Client: What surface of the target does this binder cover?

Consultant: A mostly helical face of PilM from Burkholderiaceae, along with neighboring loops. The 93-residue minibinder meets it with strands and loops. All structures and binding effects here are computed predictions, not laboratory measurements.

Client: The target sequence is: MPLLIALLVFFAFAADYEGSVWIRLQNARVSQEANAMGDSMRVYRSYVQQYATTNRGYIGQVPDSVLPTWYVRPTTVGNYVSSGTAYVYNTAPPQGLVAAIATRSAYLATVGTNVNGRLVGPAIGPTSTQVTLPAQVPQGSVVITP

The starting binder is: SIKSIRIIFNETGASLVFDLKTGILTLDDKDLDIKDIKGKDVTIKKGTELLPINYDKATDSFVFAVDKPDSDNDDDLIFLMVPASKLTIIFEN

In silico complex, binder last:
């Protein structure tokens, strides 16, 4: 196990032994989970969009075989590609995921929730309430679009 | 109590700080001149947030991503693969 990852795991266990630290760790873990998931989804979209741009006739889901060996796709994260456009979605988003993606992308990412085929996002950043999503993007998922 | 992890590039002394409360990794105190995963030279400016992606066992390396400078696209990422042997890790309170 690499030193950094092992120390992070050890630190998490050590912090669990104090009651007051447990409450603070719980809040930190929620924020970490949203940021980590959002970062992972942005990397995934970068590779899926690159494939879509190189293969403009491709329609469907880009398989894991195009991903670098160092990238581990979270099981709740998927994609849909059509006409050179990549949609990346999360079917079980952690709390705060939309805000995490928006803020960490400096509001360049278009991100929101799929509500009846429409992208519904916060009032922050360039998200449009009129963005229409393909039927292949699961209902209720958090979606990053072009 | 530990609040952050400092990751120091041994060759240059540049530091990344991982805030354990937020999960945000930031380039602290000075710019980082480094080669990306493709071998191209890049300069990452002080204060830039990096995406801590994974540890790669095959190369014993940490993988980070960062937004491409001067890009309008959120999907324009630069990837860094840094051998663990080139880093020093310090826990800070």
């Amino acid at each position: 196990m690499p030193l950094l990852i092992a120390l992070l795991v050890f630190f998490a266990f050590a912090a669990d032994y104090e009651g007051s630290v447990w409450i603070r760790l719980q809040n930190a873990r929620v924020s970490q989970e949203a940021n980590a998931m959002g970062d992972s989804m942005r990397v995934y979209r970068s590779y899926v969009q690159q494939y879509a741009t190189t293969n403009r006739g491709y329609i469907g889901q880009v398989p894991d075989s195009v991903l670098p060996t160092w990238y581990v796709r979270p099981t709740t994260v998927g994609n849909y590609v059509s006409s050179g456009t990549a949609y990346v979605y999360n079917t079980a988003p952690p709390q705060g995921l939309v805000a995490a993606i928006a803020t960490r992308s400096a509001y360049l990412a278009t991100v929101g929730t799929n509500v009846n085929g429409r992208l519904v996002g916060p009032a922050i950043g360039p998200t449009s309430t009129q963005v229409t999503l393909p039927a292949q993007v699961p209902q209720g998922s958090v979606v990053i679009t072009p | 109590s530990i609040k952050s992890i400092r990751i120091i590039f041994n060759e240059t002394g540049a530091s990344l700080v991982f805030d354990l409360k937020t999960g945000i990794l930031t380039l602290d105190d000075k710019d980082l001149d480094i080669k990306d995963i493709k071998g191209k030279d890049v300069t990452i400016k002080k204060g830039t947030e990096l995406l801590p992606i994974n540890y790669d066992k095959a190369t014993d390396s940490f993988v980070f991503a960062v937004d491409k400078p001067d890009s309008d696209n959120d999907d324009d990422l630069i990837f860094l693969m840094v051998p663990a042997s080139k880093l020093t890790i310090i826990f800070e309170n």

Does the binder attach better after N54L and I89W?

Consultant: No, it is predicted to attach less well. Binder Asn54 gives up a hydrogen bond to the backbone of target Trp70, while Ile89 has no steady contact to lose. That bond may matter, but the edits come together and yield no reliable pose.

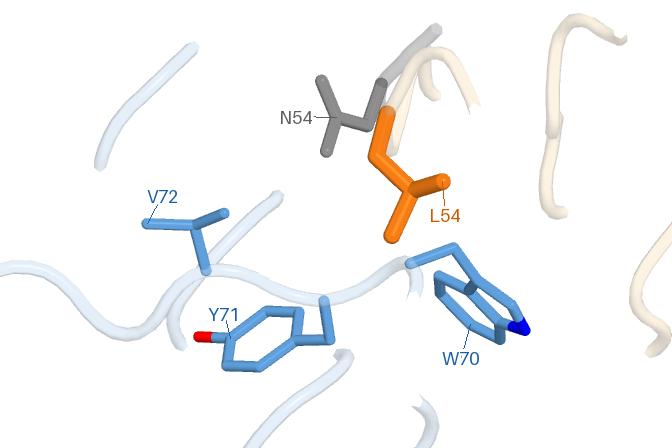
N54L on the earlier pose, with the old side chain gray, the new one orange, and target Trp70, Tyr71 and Val72 blue. The close-ups each come from a single predicted structure, whose polar contacts are dashed; the text counts only contacts that most of the models share.

Client: How does predicted affinity change with P52R?

Consultant: It falls. The binder's strand residue Pro52 only grazes target Asp39 and Arg104. The arginine variant has no dependable placement, so the cause is unclear.

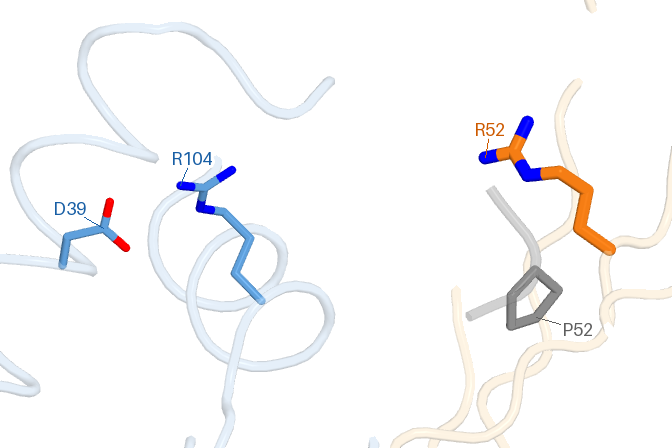
P52R beside target Asp39 and Arg104.

Client: Suppose I claim that A65K with L77R improves on the start. Do you agree?

Consultant: I disagree; predicted binding is worse. Binder Leu77 originally rests against target Arg42, Val43 and Ser46, with Ala65 close to Val43. No convincing pose remains, perhaps because positive charges suit neither the greasy valine nor the arginine.

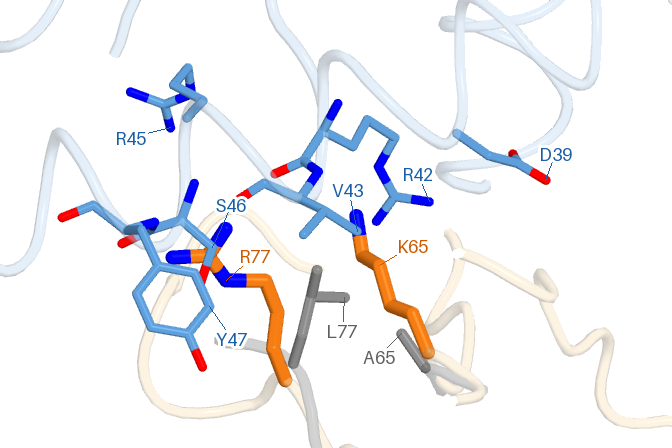
L77R and A65K on the earlier pose, near target Arg42, Val43 and Ser46.

Client: Are P52F and D74P likely to hurt the interaction?

Consultant: No, they are predicted to help greatly. Binder Phe52 reaches target Leu3. In a binder loop, Pro74 loses the aspartate's salt bridge to target Arg45 but keeps the backbone hydrogen bond to Arg42 and the packing against Leu108 and Ala109. Binder Asp75 now also leans on Arg45. Added nonpolar contact or a stiffer loop could explain the gain. Both edits carry forward.

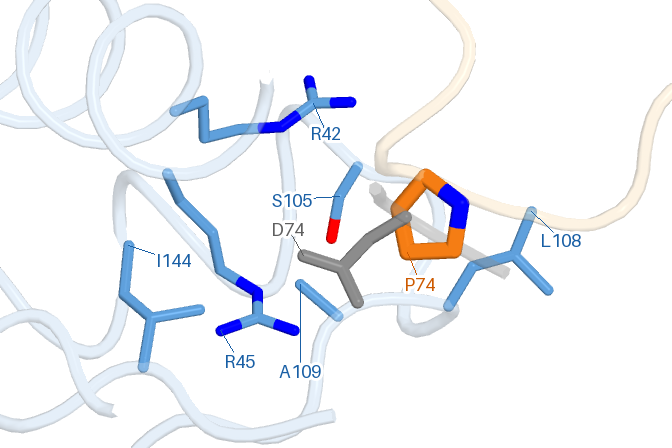
D74P with target Arg42, Arg45, Leu108 and Ala109.

Client: Does binding survive D72F intact?

Consultant: Yes, and it is predicted to improve, so the edit stays. This binder loop position only brushes target Leu108 before and after. Phenylalanine may suit that nonpolar neighbor better, though the contacts don't explain the gain.

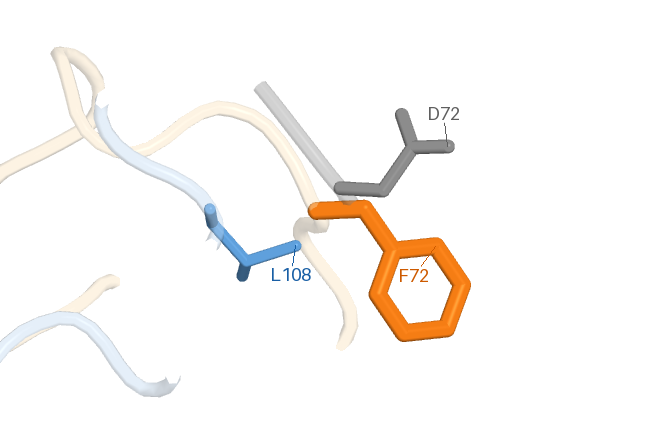
D72F beside target Leu108.

Client: With A65L, does the binder attach better than the best design so far?

Consultant: No, far less well in the prediction. Like alanine, leucine hardly meets target Val43, but the binder shifts, losing backbone hydrogen bonds to target Asn35 and Arg42. Extra bulk on this strand may disturb the fit.

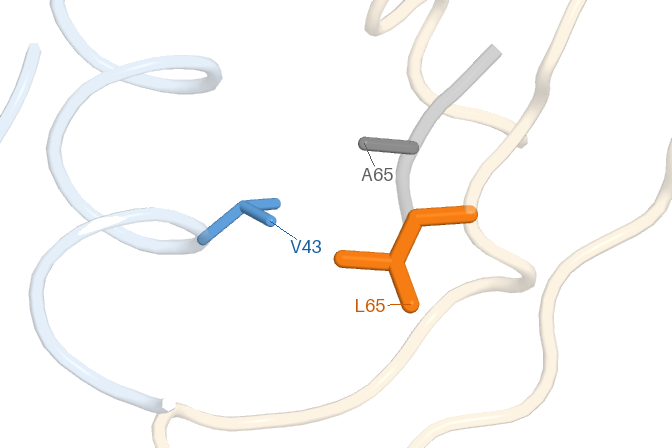
A65L beside target Val43.

Client: Describe the change in predicted affinity from I37V with F52K.

Consultant: It falls sharply. Beforehand, binder Ile37 touches target Trp70, and Phe52 now lies against target Arg29. The variant cannot be placed reliably. Lysine might be repelled by that arginine, but neither edit is isolated.

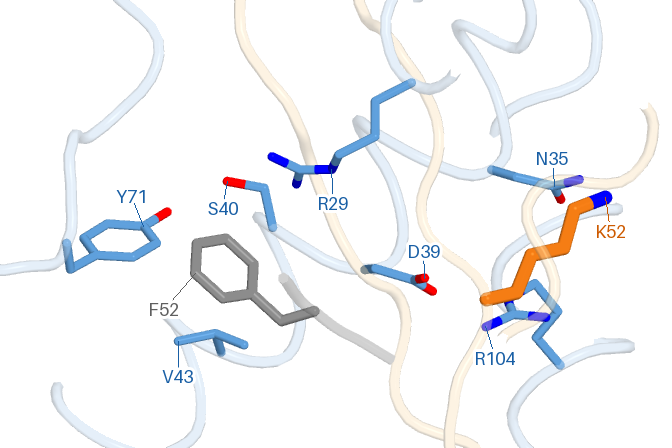
F52K on the earlier pose, near target Arg29, Asp39 and Arg104.

Client: My claim is that A65W beats the best design so far. Agree or disagree?

Consultant: Disagree; modelled binding is far worse. Tryptophan reaches target Asp39, Arg42 and Val43, but the binder moves, and its Asp67 salt bridge and Pro74 hydrogen bond to Arg42 both break. More local contact seems to cost the wider fit.

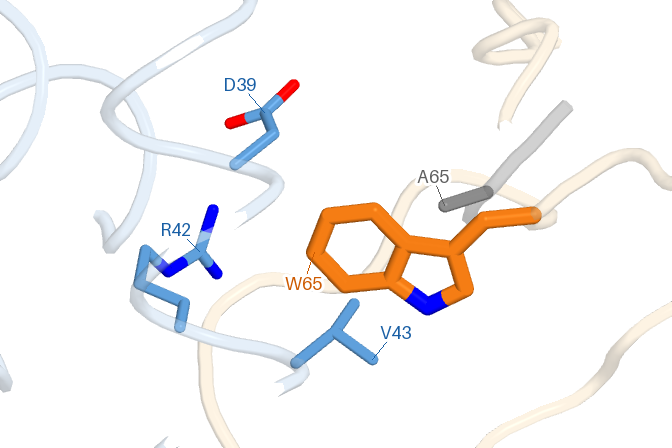
A65W with target Asp39, Arg42 and Val43.

Client: Would K21E with N54A hurt the interaction?

Consultant: Yes, that is the prediction. Binder position 21 loses its backbone hydrogen bond to target Gln32. Ala54 touches target Trp70, but its methyl group cannot replace asparagine's hydrogen bond. Either loss could be responsible.

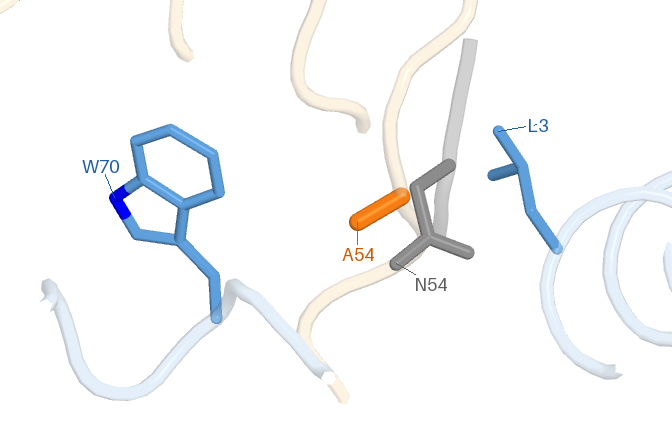
N54A near target Leu3 and Trp70, with the old binder laid onto the new pose.

Client: Does binding hold up under L51M and F79I?

Consultant: Yes, predicted binding improves, and both strand edits are kept. Binder Met51 still contacts target Asp39, while Ile79 keeps Trp70 but leaves Val43 and Tyr47. The pose adjusts, bringing binder Ile53 against Asp39 and Leu77 against Arg42, while Glu49 loses its salt bridge to target Arg104. The strands may seat better this way, through either edit or both.

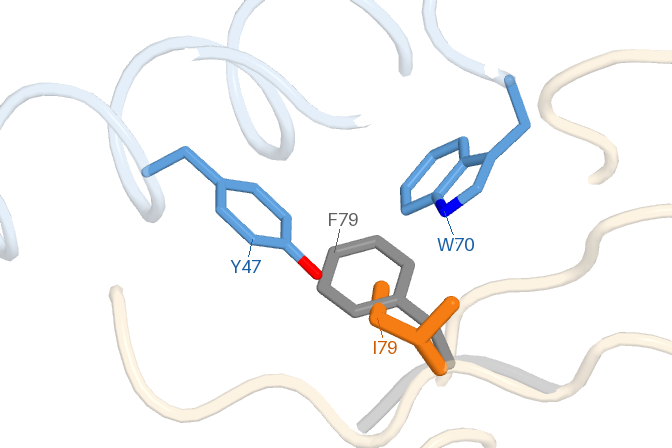
F79I near target Tyr47 and Trp70, with the old binder laid onto the new pose.

Client: Does the binder attach better after L77S?

Consultant: No, it is expected to attach far less well. Binder Leu77 covers target Arg42 and Val43, and with serine no clear pose emerges. A small polar side chain probably cannot shield the valine and the arginine's carbon stem.

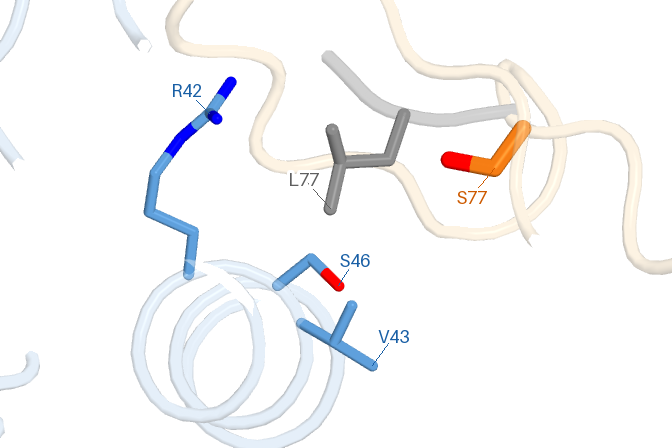
L77S with target Arg42, Val43 and Ser46.

Client: What happens to predicted affinity with S1T and I37V?

Consultant: It holds about steady, and neither edit is kept. Binder Thr1 skims target Arg24, while Val37 loses steady contact with Trp70. That contact appears dispensable, which points toward F52K as the problem in the earlier pair.

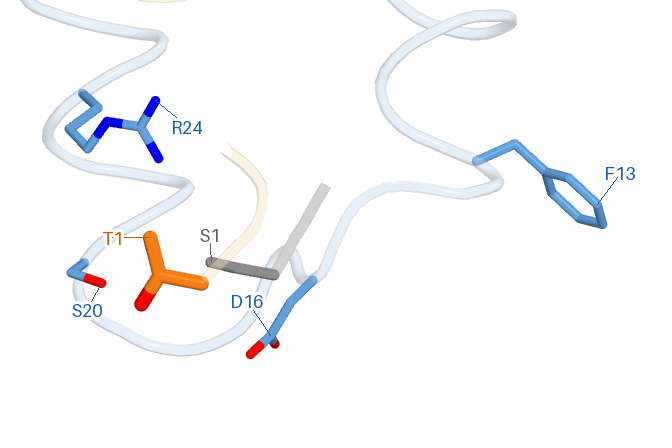
S1T near target Ser20 and Arg24.

Client: Say A65L improves the best design so far, now that it carries Met51 and Ile79. Agreed?

Consultant: No, computed binding is again far worse. Leucine now presses on target Asp39 and Val43, but the binder shifts: its Ile53 leaves Val43, and its Pro74 leaves Arg42 and Leu108. Crowding again seems likely.

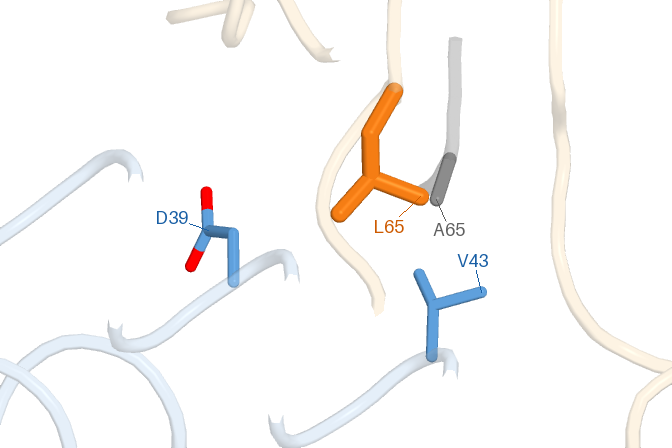
A65L with target Asp39 and Val43.

Client: Are E49A and A65G likely to do harm?

Consultant: Yes, predicted binding drops steeply. Binder Glu49 and Ala65 only lightly touch target Arg104 and Val43, respectively, so the contacts hardly explain why no trustworthy pose remains. Glycine may destabilize the strand, though E49A could contribute.

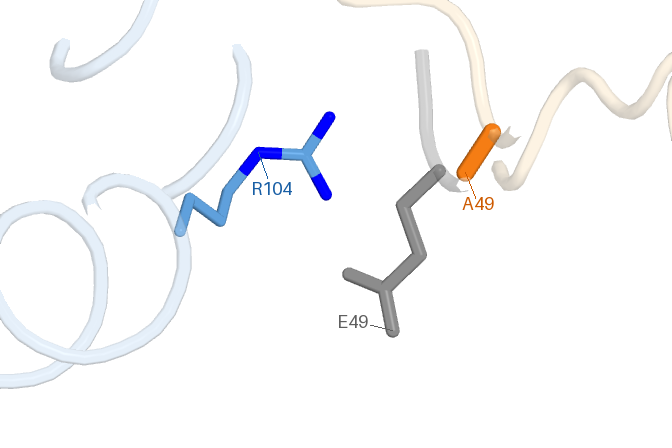
E49A beside target Arg104.

Client: Does binding come through F18Y and D56Y intact?

Consultant: No, it is predicted to weaken greatly. On the binder's strands, Tyr18 adds a hydrogen bond to target Gln32, and Tyr56 adds one to Thr69. Yet the pose changes, and binder Pro74 loses target Arg42, Leu108 and Ala109, which may outweigh the new bonds.

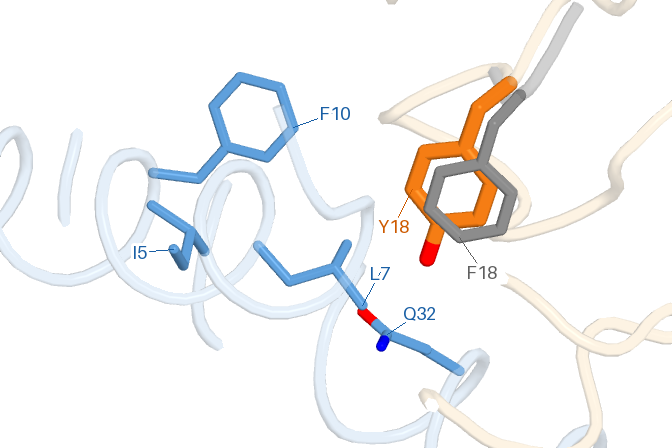
F18Y near target Phe10 and Gln32.

Client: Does F52M make the binder attach better?

Consultant: No, modelled attachment is far weaker. Binder Phe52 now just grazes target Pro2, whereas methionine settles against Ala6 and Phe10. The binder moves, its Ile53 leaving target Asp39 and Val43 and its Asp75 losing a hydrogen bond to Ser46. The flexible side chain may favor a poorer seating.

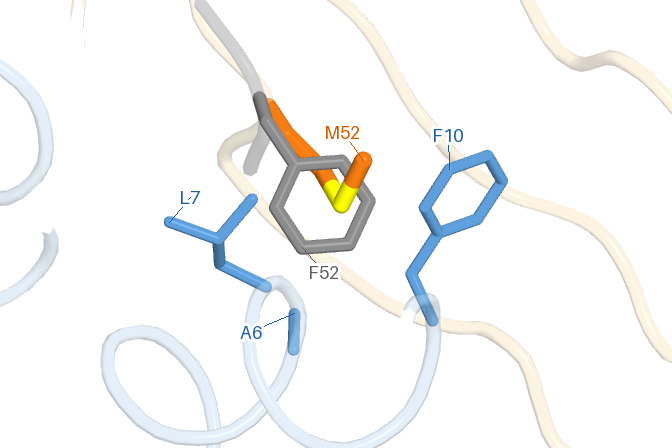
F52M near target Ala6, Leu7 and Phe10, with the old binder laid onto the new pose.

Client: Which design is best overall?

Consultant: The one carrying L51M, P52F, D72F, D74P and F79I. It is predicted to bind far better than the start, with a confidently modelled interface.

Its sequence is: SIKSIRIIFNETGASLVFDLKTGILTLDDKDLDIKDIKGKDVTIKKGTELMFINYDKATDSFVFAVDKPDSFNPDDLIILMVPASKLTIIFEN

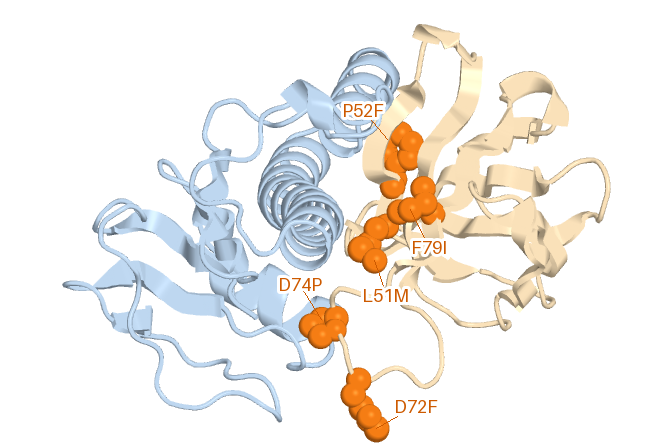
The final complex, with the target pale blue, the binder pale orange, and side chains that differ from the start as orange spheres.

Client: What does this target want from a binder?

Consultant: The predictions favor nonpolar strand residues over two patches. Binder Met51, Ile53 and Leu77 cover the target helix at Asp39, Arg42 and Val43. Binder Val63, Ile79 and Met81 gather around target Trp70, whose backbone takes a hydrogen bond with Asn54.

Polar contacts complete the fit, with salt bridges from binder Asp67 to target Arg42 and from Asp75 to Arg45. Binder Pro74 rests on target Leu108 and Ala109 and bonds through its backbone to Arg42, a link that several much poorer variants lose. Phenylalanine is favored at binder positions 52 and 72, although their contacts don't show why.

The predictions also favor keeping alanine at binder position 65. They argue against bulk there, polar replacements for Leu77, positive charge or methionine at 52, and new contacts that displace the binder from the helix.